The binder covered a surface of hydrophobic loops and helix faces, edged by acidic residues, on a Chloroflexota protein of the polyketide cyclase / dehydrase and lipid transport family. Every structure and binding outcome here was computed, not measured.

Target sequence: MKMTTVTSEIRIDASREKVWDVLADLGTVSVWNPFLADSHYTSEAKEGVDASRHCDFPDGGYVEERAIEWRPGEALTLDIYGTVPFAPFHGGYSLVDDGDGTIVTGAIEYELKSDVPVDPQEVERQNREEVLPLLLASLKQYVETGEPMPMPVKELEEIRDANVI

Starting design, a 90-residue minibinder: VEELYEKFRRKELAKYFLLPLLKKIEKKSGELSEEELEELVSQALAFVFKKFFPEISEEELEKIAKEIIEAAKKHPLELVVSFFFFFFPK

Co-folded model of the target and the binder:
């Protein structure tokens, strides 16, 4: 079976070690990843291969993620499964020095499920042109400034509260 | 980057408003012809898009409506809405 691979890269104005520390903090990914509502560890080990997390989406969906590659300061790959239209599904990052900064390459590798009625070419385009770039830009902002991008889940909560009134 | 985030934010908000409308339509679907169902789904999409994506064409709304209806034959609406991200035009 042919898997689809899409990549995007971004320069982050921080050391590889600083970028790695954010990526390796698996249980708190929802602090900076704008696609998520919540996250937590599901493994005893907090680092290394088999370190695992659960991530919730605002719409009630979720993914479970398990580290399958763990090279400190260099690369992280996660095996991903859940309520998403992809199986198998791998996501990860590789880091390379660029002067005082870091080039981060984000990548996903996936096969679109056969029973999902979406255009595979549009899915690939959105992953390449919108999803990965936004994810990397969110990582960049958080690493460089300490402040995450605004989270849609919080805006949805405010809308829900206002409608009750 | 700001443009990408704003598009993503609007999609998430649109999903929030769309799901209750689609659930209402689903409850009545047994009483509807396929043509009536498509029209109601298209109207729900138009209502939501007028608020968040006013530039979308009628042709694209009809295409999205047909895709939603087909997906809902095989999947719960909650799952169909989770794929909503991929139905929007470029």
């Amino acid at each position: 079976m042919k898997m689809t691979t899409v990549t995007s890269e971004i320069r982050i104005d921080a050391s590889r070690e600083k970028v790695w520390d954010v990526l390796a903090d698996l249980g708190t990914v929802s602090v900076w990843n704008p696609f998520l509502a919540d996250s937590h560890y599901t493994s005893e080990a907090k680092e290394g291969v088999d370190a695992s997390r659960h991530c919730d989406f605002p719409d009630g969906g979720y993914v479970e993620e398990r580290a399958i590659e763990w090279r400190p300061g260099e690369a992280l790959t996660l095996d991903i499964y859940g309520t998403v239209p992809f199986a198998p599904f791998h996501g990860g990052y590789s880091l390379v020095d660029d002067g005082d900064g870091t080039i981060v390459t984000g990548a996903i590798e996936y096969e679109l499920k056969s029973d999902v009625p979406v255009d595979p070419q549009e899915v690939e385009r959105q992953n390449r042109e919108e999803v990965l770039p936004l994810l990397l830009a969110s990582l960049k902002q958080y690493v460089e400034t300490g402040e995450p991008m605004p989270m849609p889940v919080k805006e949805l909560e405010e809308i829900r509260d206002a409608n009750v009134i | 980057v700001e443009e990408l985030y704003e598009k993503f934010r609007r999609k998430e908000l649109a999903k929030y408003f769309l799901l209750p409308l689609l659930k209402k339509i689903e409850k009545k679907s047994g009483e509807l012809s396929e043509e009536e169902l498509e029209e109601l789904v298209s109207q729900a999409l138009a209502f939501v898009f007028k608020k968040f994506f006013p530039e979308i064409s009628e042709e694209e709304l009809e295409k999205i409506a047909k895709e939603i209806i087909e997906a809902a034959k095989k999947h719960p609406l909650e799952l169909v809405v989770s794929f909503f991200f991929f139905f929007f035009p470029k």

The binder's first helix lay across target residues P34, F35, L134, P152 and L156, with salt bridges to the target's D59, E130 and E155. Its phenylalanine-rich fourth helix met the target around P85 and between V116 and Q126. Each mutant was made from the running best, initially this design.

The mutant with F to R at position 8 was predicted to bind far less tightly than the running best. Binder F8 had nestled among target P34, F35, L134 and P152, and the mutant could not be placed reliably. A charged side chain probably suited this nonpolar patch poorly.

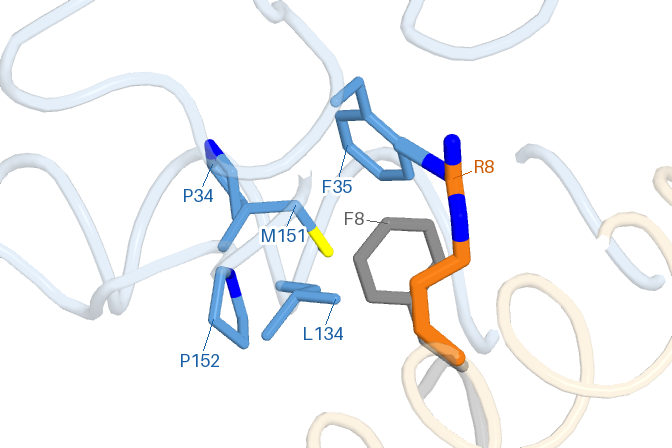
F to R at position 8, with the old side chain gray, the new one orange, and target P34, F35, L134 and P152 blue. Here and below, any dashes link polar atoms that lie close in one sampled model; some don't hold up in repeat predictions, and the text doesn't count them.

Swapping E to R at position 12 and A to D at position 71 gave a large loss in predicted affinity. Binder E12 and A71 had rested on target P152 and P117, respectively. No dependable complex emerged, so the charge reversal, the new acid beside a proline, or both could have been responsible.

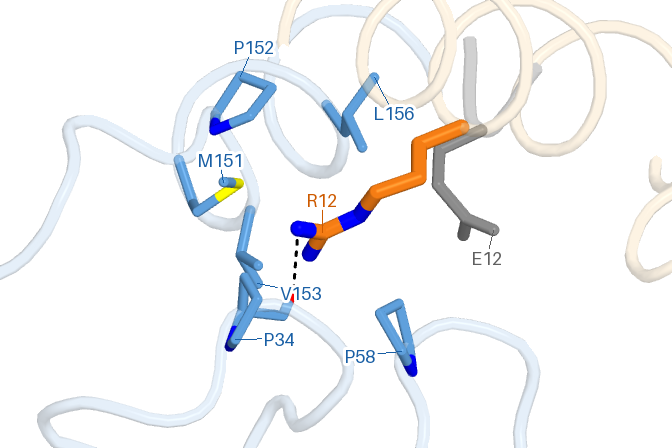
E to R at position 12, with target P58, P152 and L156.

With L to F at position 13 and F to G at position 88 introduced, modelled affinity was conserved, and neither swap was kept. Binder F13 retained the leucine's contacts with target E155 and L156 and added P152 and I159. Position 88 only grazed the target, with or without its ring.

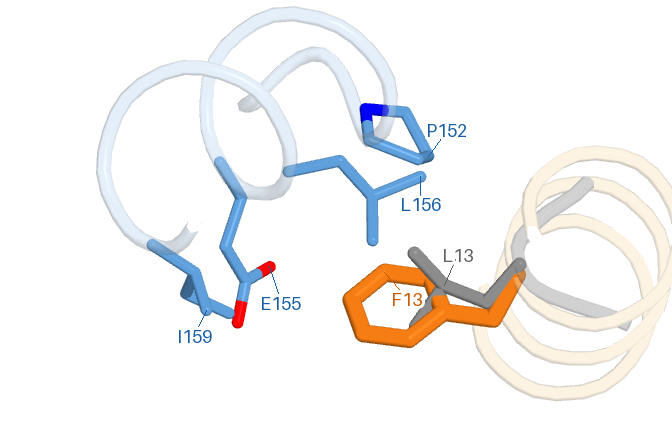
L to F at position 13, with target P152, E155, L156 and I159.

When Y to M at position 16 and H to I at position 75 were applied, predicted binding strengthened, and this mutant became the running best. Binder Y16 had touched target L156, whereas M16 also reached I159 and R160, perhaps because a flexible chain followed that helix better. Binder I75 gave up the histidine's hydrogen bond to the backbone of target D115. Neither swap was tested alone.

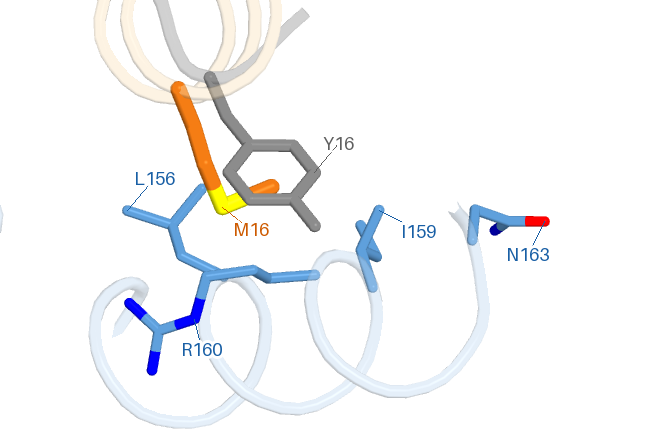
Y to M at position 16, with target L156, I159 and R160.

Together, F to I at position 86 and F to Y at position 88 were expected to weaken binding. Binder F86 had lain against target F35 and V131, while the smaller isoleucine met P85 instead. Binder Y88 leaned on target V118 but lacked the earlier backbone hydrogen bond to Q126. Either loss could have mattered.

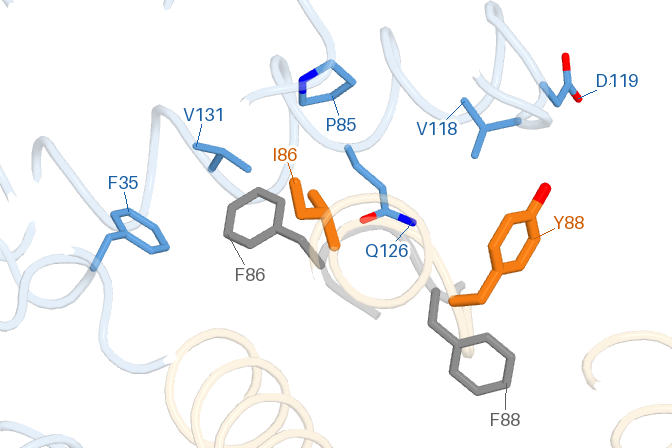
F to I at position 86 and F to Y at position 88, with target F35, P85, V118, Q126 and V131.

The mutant with F to Y at position 47 and S to T at position 82 was predicted to bind less tightly. Binder T82 preserved the serine's hydrogen bond to target D59. Position 47 lost a marginal contact with target I165, and binder V1 left target M149, but these small changes did not clearly explain the result.

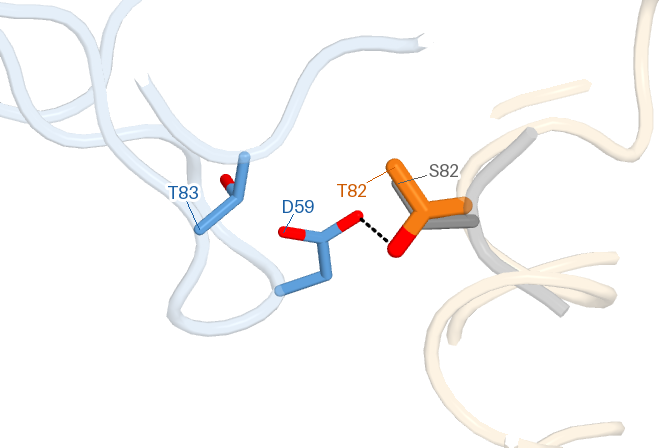
S to T at position 82, with target D59 and T83.

Swapping F to Y at position 8 and F to L at position 83 brought a loss in computed affinity. Binder Y8 hydrogen-bonded to target Q126 and E130 but left P34 and P152. Binder L83 held target P85 and V116 and gained V118, while losing T83 and V84. The new contacts apparently did not repay the lost packing.

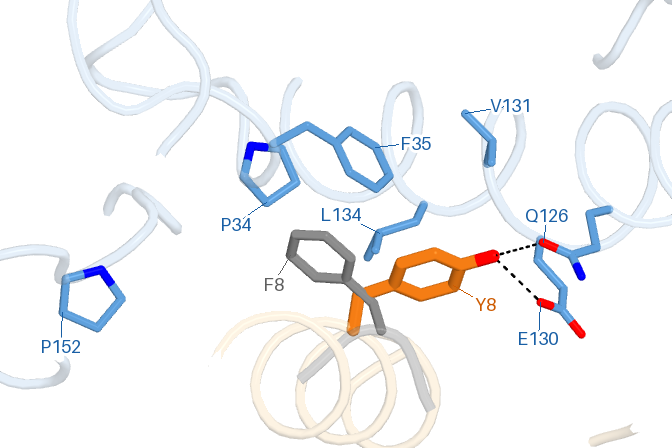
F to Y at position 8, with target P34, F35, Q126, E130 and P152.

With F to S at position 83 and F to W at position 88 introduced, predicted affinity was severely compromised. Binder F83 had spanned target T83, V84, P85 and V116, of which the small, polar serine kept only P85. Binder W88 merely brushed target Q126, without the earlier backbone hydrogen bond, and binder S82 lost its bond to target D59.

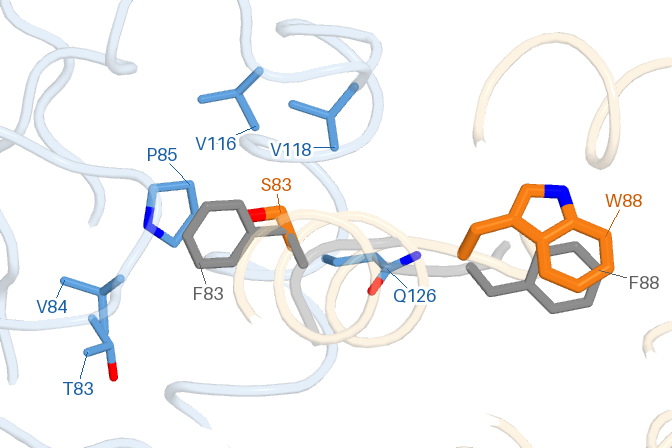
F to S at position 83 and F to W at position 88, with target T83, V84, P85, V116 and Q126.

When F to E at position 47 was applied, modelled binding persisted essentially unchanged, and the running best stayed. Binder F47 had only skimmed target I165, and the glutamate found no lasting partner, suggesting that this position contributed little in that design.

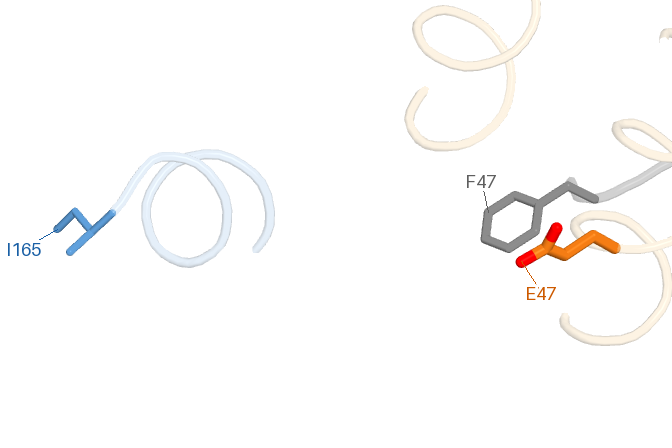
F to E at position 47, with target I165.

The pairing of Y to F at position 5 and L to V at position 13 was expected to weaken binding. Lacking a hydroxyl, binder F5 lost the hydrogen bond to the backbone of target P150 and settled against P34, L134, M149 and M151. Binder V13 still touched target L156 and I159, making the missing bond a plausible but unproven cause.

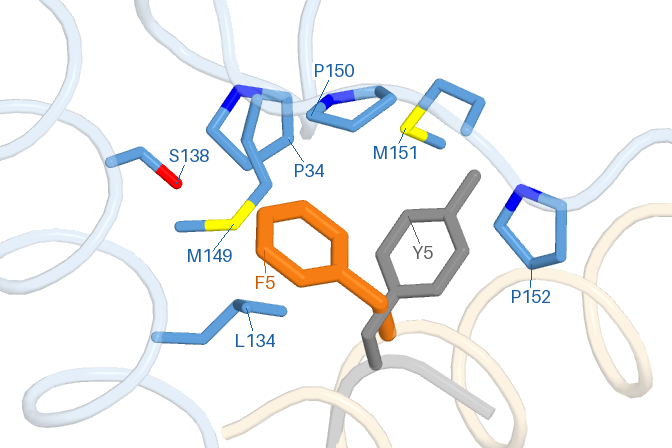
Y to F at position 5, with target P34, L134, M149, P150 and M151.

The mutant with F to H at position 83 and F to L at position 87 was predicted to bind less tightly. Binder H83 hydrogen-bonded to the backbone of target T83 but lost V84. Binder F87 had covered the target's F86, V118, V123 and Q126, with a backbone hydrogen bond to Q126, whereas leucine reached only V118 and E122. Both swaps probably reduced hydrophobic burial.

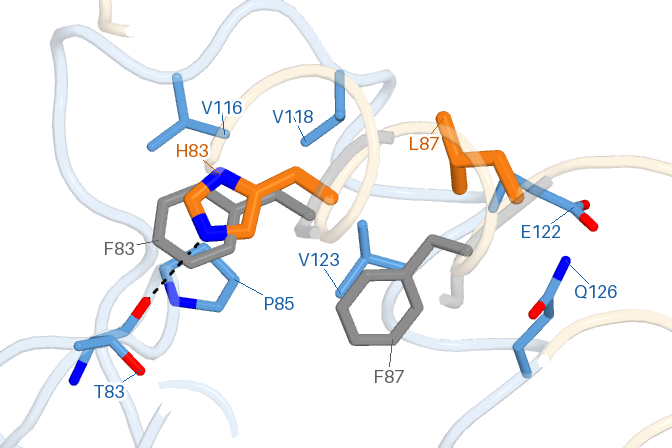
F to H at position 83 and F to L at position 87, with target T83, P85, V118, E122 and Q126.

Swapping K to H at position 7 and L to N at position 13 produced a steep loss in predicted affinity. Binder K7 had formed a salt bridge with target E130, and binder L13 had sat against target L156 and I159. The shorter polar replacements may have served neither role, though the mutant's placement was too uncertain to tell.

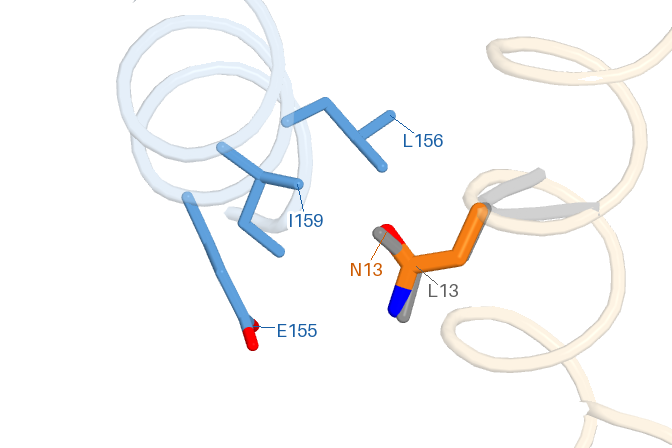
L to N at position 13, with the mutant laid onto the earlier design's pose beside target E155, L156 and I159.

With L to K at position 13 and F to L at position 17 introduced, computed affinity improved, giving a new running best. Binder K13 kept target L156 and I159 and added a salt bridge to E155, as suits a long hydrocarbon stem with a charged tip. Position 17 shifted from target I165 to I159, and binder M16 gained target D59. Either swap may have supplied the benefit.

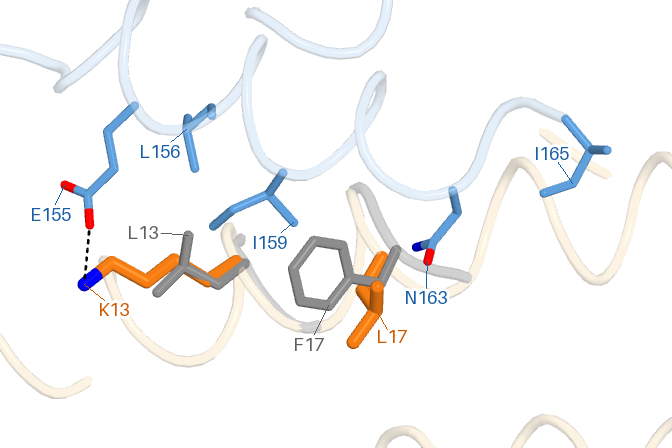
L to K at position 13 and F to L at position 17, with target E155, L156, I159 and I165.

When K to R at position 13 and K to R at position 24 were applied, predicted binding weakened sharply. Binder R13 preserved the salt bridge to target E155 and the contacts with L156 and I159, while position 24 stayed at the fringe of the interface. The contacts did not account for the drop.

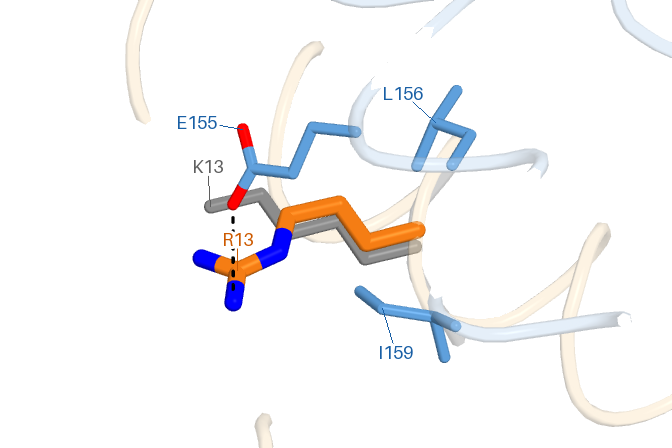
K to R at position 13, with target E155, L156 and I159.

The swap of P to G at position 20 was expected to improve binding, and this mutant became the running best. Both residues hardly reached target R160, but binder L19 now met target D59, binder F47 met target V164, and binder K24 hydrogen-bonded to the backbone of target A162. Removing a proline may have let the first helix settle closer to the target.

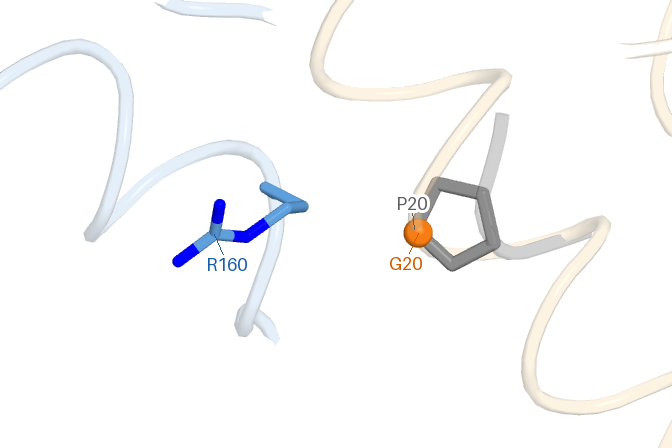
P to G at position 20, with target R160.

The mutant with V to A at position 80 was predicted to bind about as well as the running best, and was not kept. Alanine rested on target P117 as valine had, so a smaller nonpolar group seemed sufficient, despite some shifted contacts elsewhere.

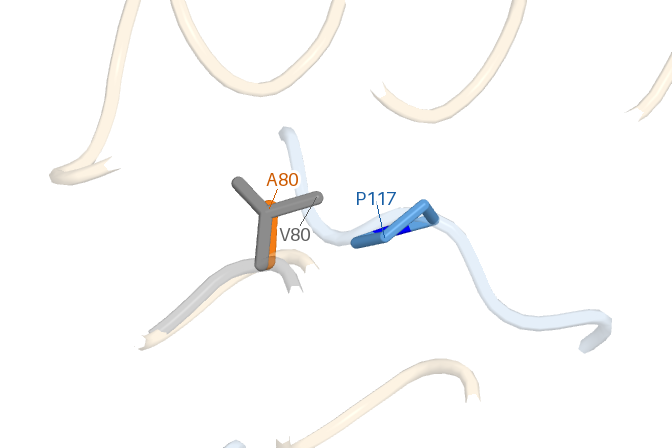
V to A at position 80, with target P117.

Swapping F to V at position 84 caused a large loss in modelled affinity. Binder F84 had made only glancing contact with target P117 and V118, and valine made no stable contact. Binder Y5 and F8 also changed partners, so the ring may have supported the binder's own fold, which direct contacts would not reveal.

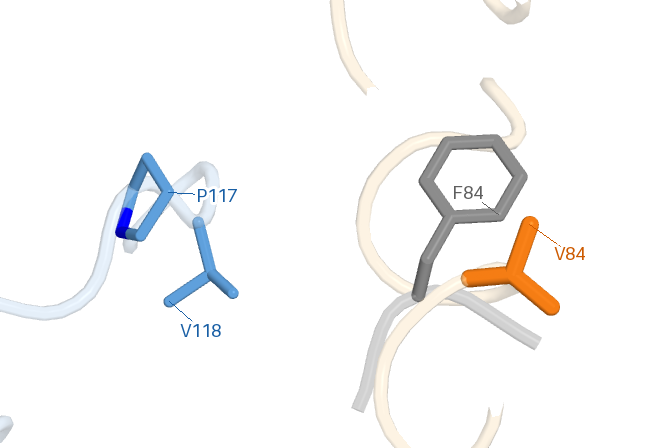
F to V at position 84, with target P117 and V118.

With F to A at position 83 introduced, predicted affinity was greatly compromised. Alanine gave up the ring's close fit against target T83, V84, P85 and V116, leaving faint contact with V116 and V118. Made alone, this swap pointed to binder F83 as an anchor.

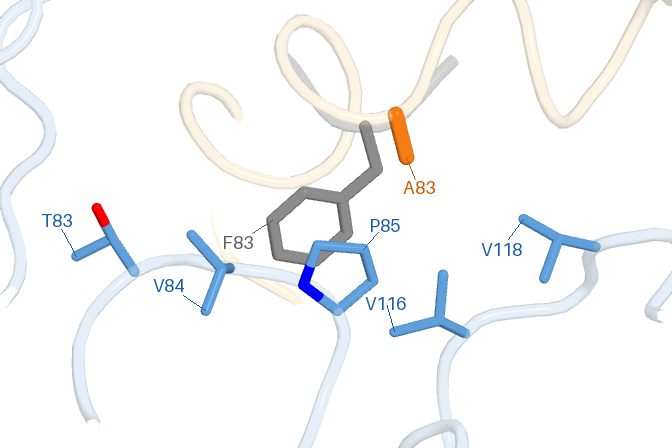
F to A at position 83, with target T83, V84, P85 and V116.

The overall best design carried L to K at position 13, Y to M at position 16, F to L at position 17, P to G at position 20 and H to I at position 75. It was predicted to bind far better than the start, through a confidently modelled interface.

Final sequence: VEELYEKFRRKEKAKMLLLGLLKKIEKKSGELSEEELEELVSQALAFVFKKFFPEISEEELEKIAKEIIEAAKKIPLELVVSFFFFFFPK

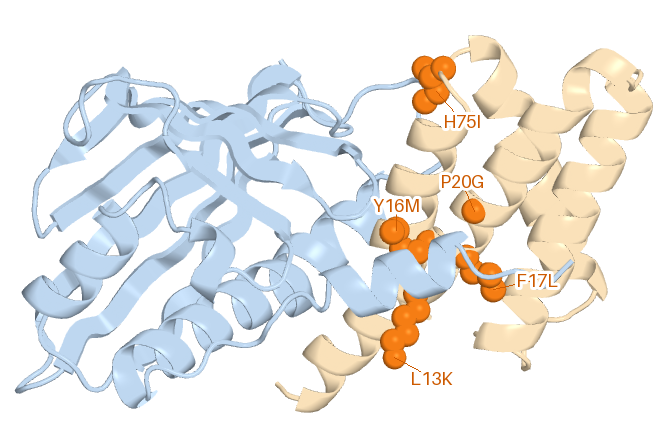
The final complex, with the target pale blue, the binder pale orange, and side chains that differ from the start as orange spheres.

Against this target, the predictions favored phenylalanines on the hydrophobic patches: binder F8 and F86 against target F35 and V131, binder F83 on the target loop around P85, and binder F87 beside target V123 and Q126. Single swaps supported binder F8 and F83, along with F84 despite its slight contact, while the evidence for binder F86 and F87 came from paired swaps.

Along the binder's first helix, they favored tyrosine at position 5 for the backbone of target P150, lysines at 7 and 13 for target E130 and E155, and flexible nonpolar chains at 16 and 17 near target I159, all inferred from paired swaps. Glycine was preferred to proline at position 20, and position 80 tolerated a smaller side chain. The predictions argued against a positive charge at position 8, smaller or more polar replacements for the fourth helix's phenylalanines, and exchanging the lysines at 13 and 24 together for arginines.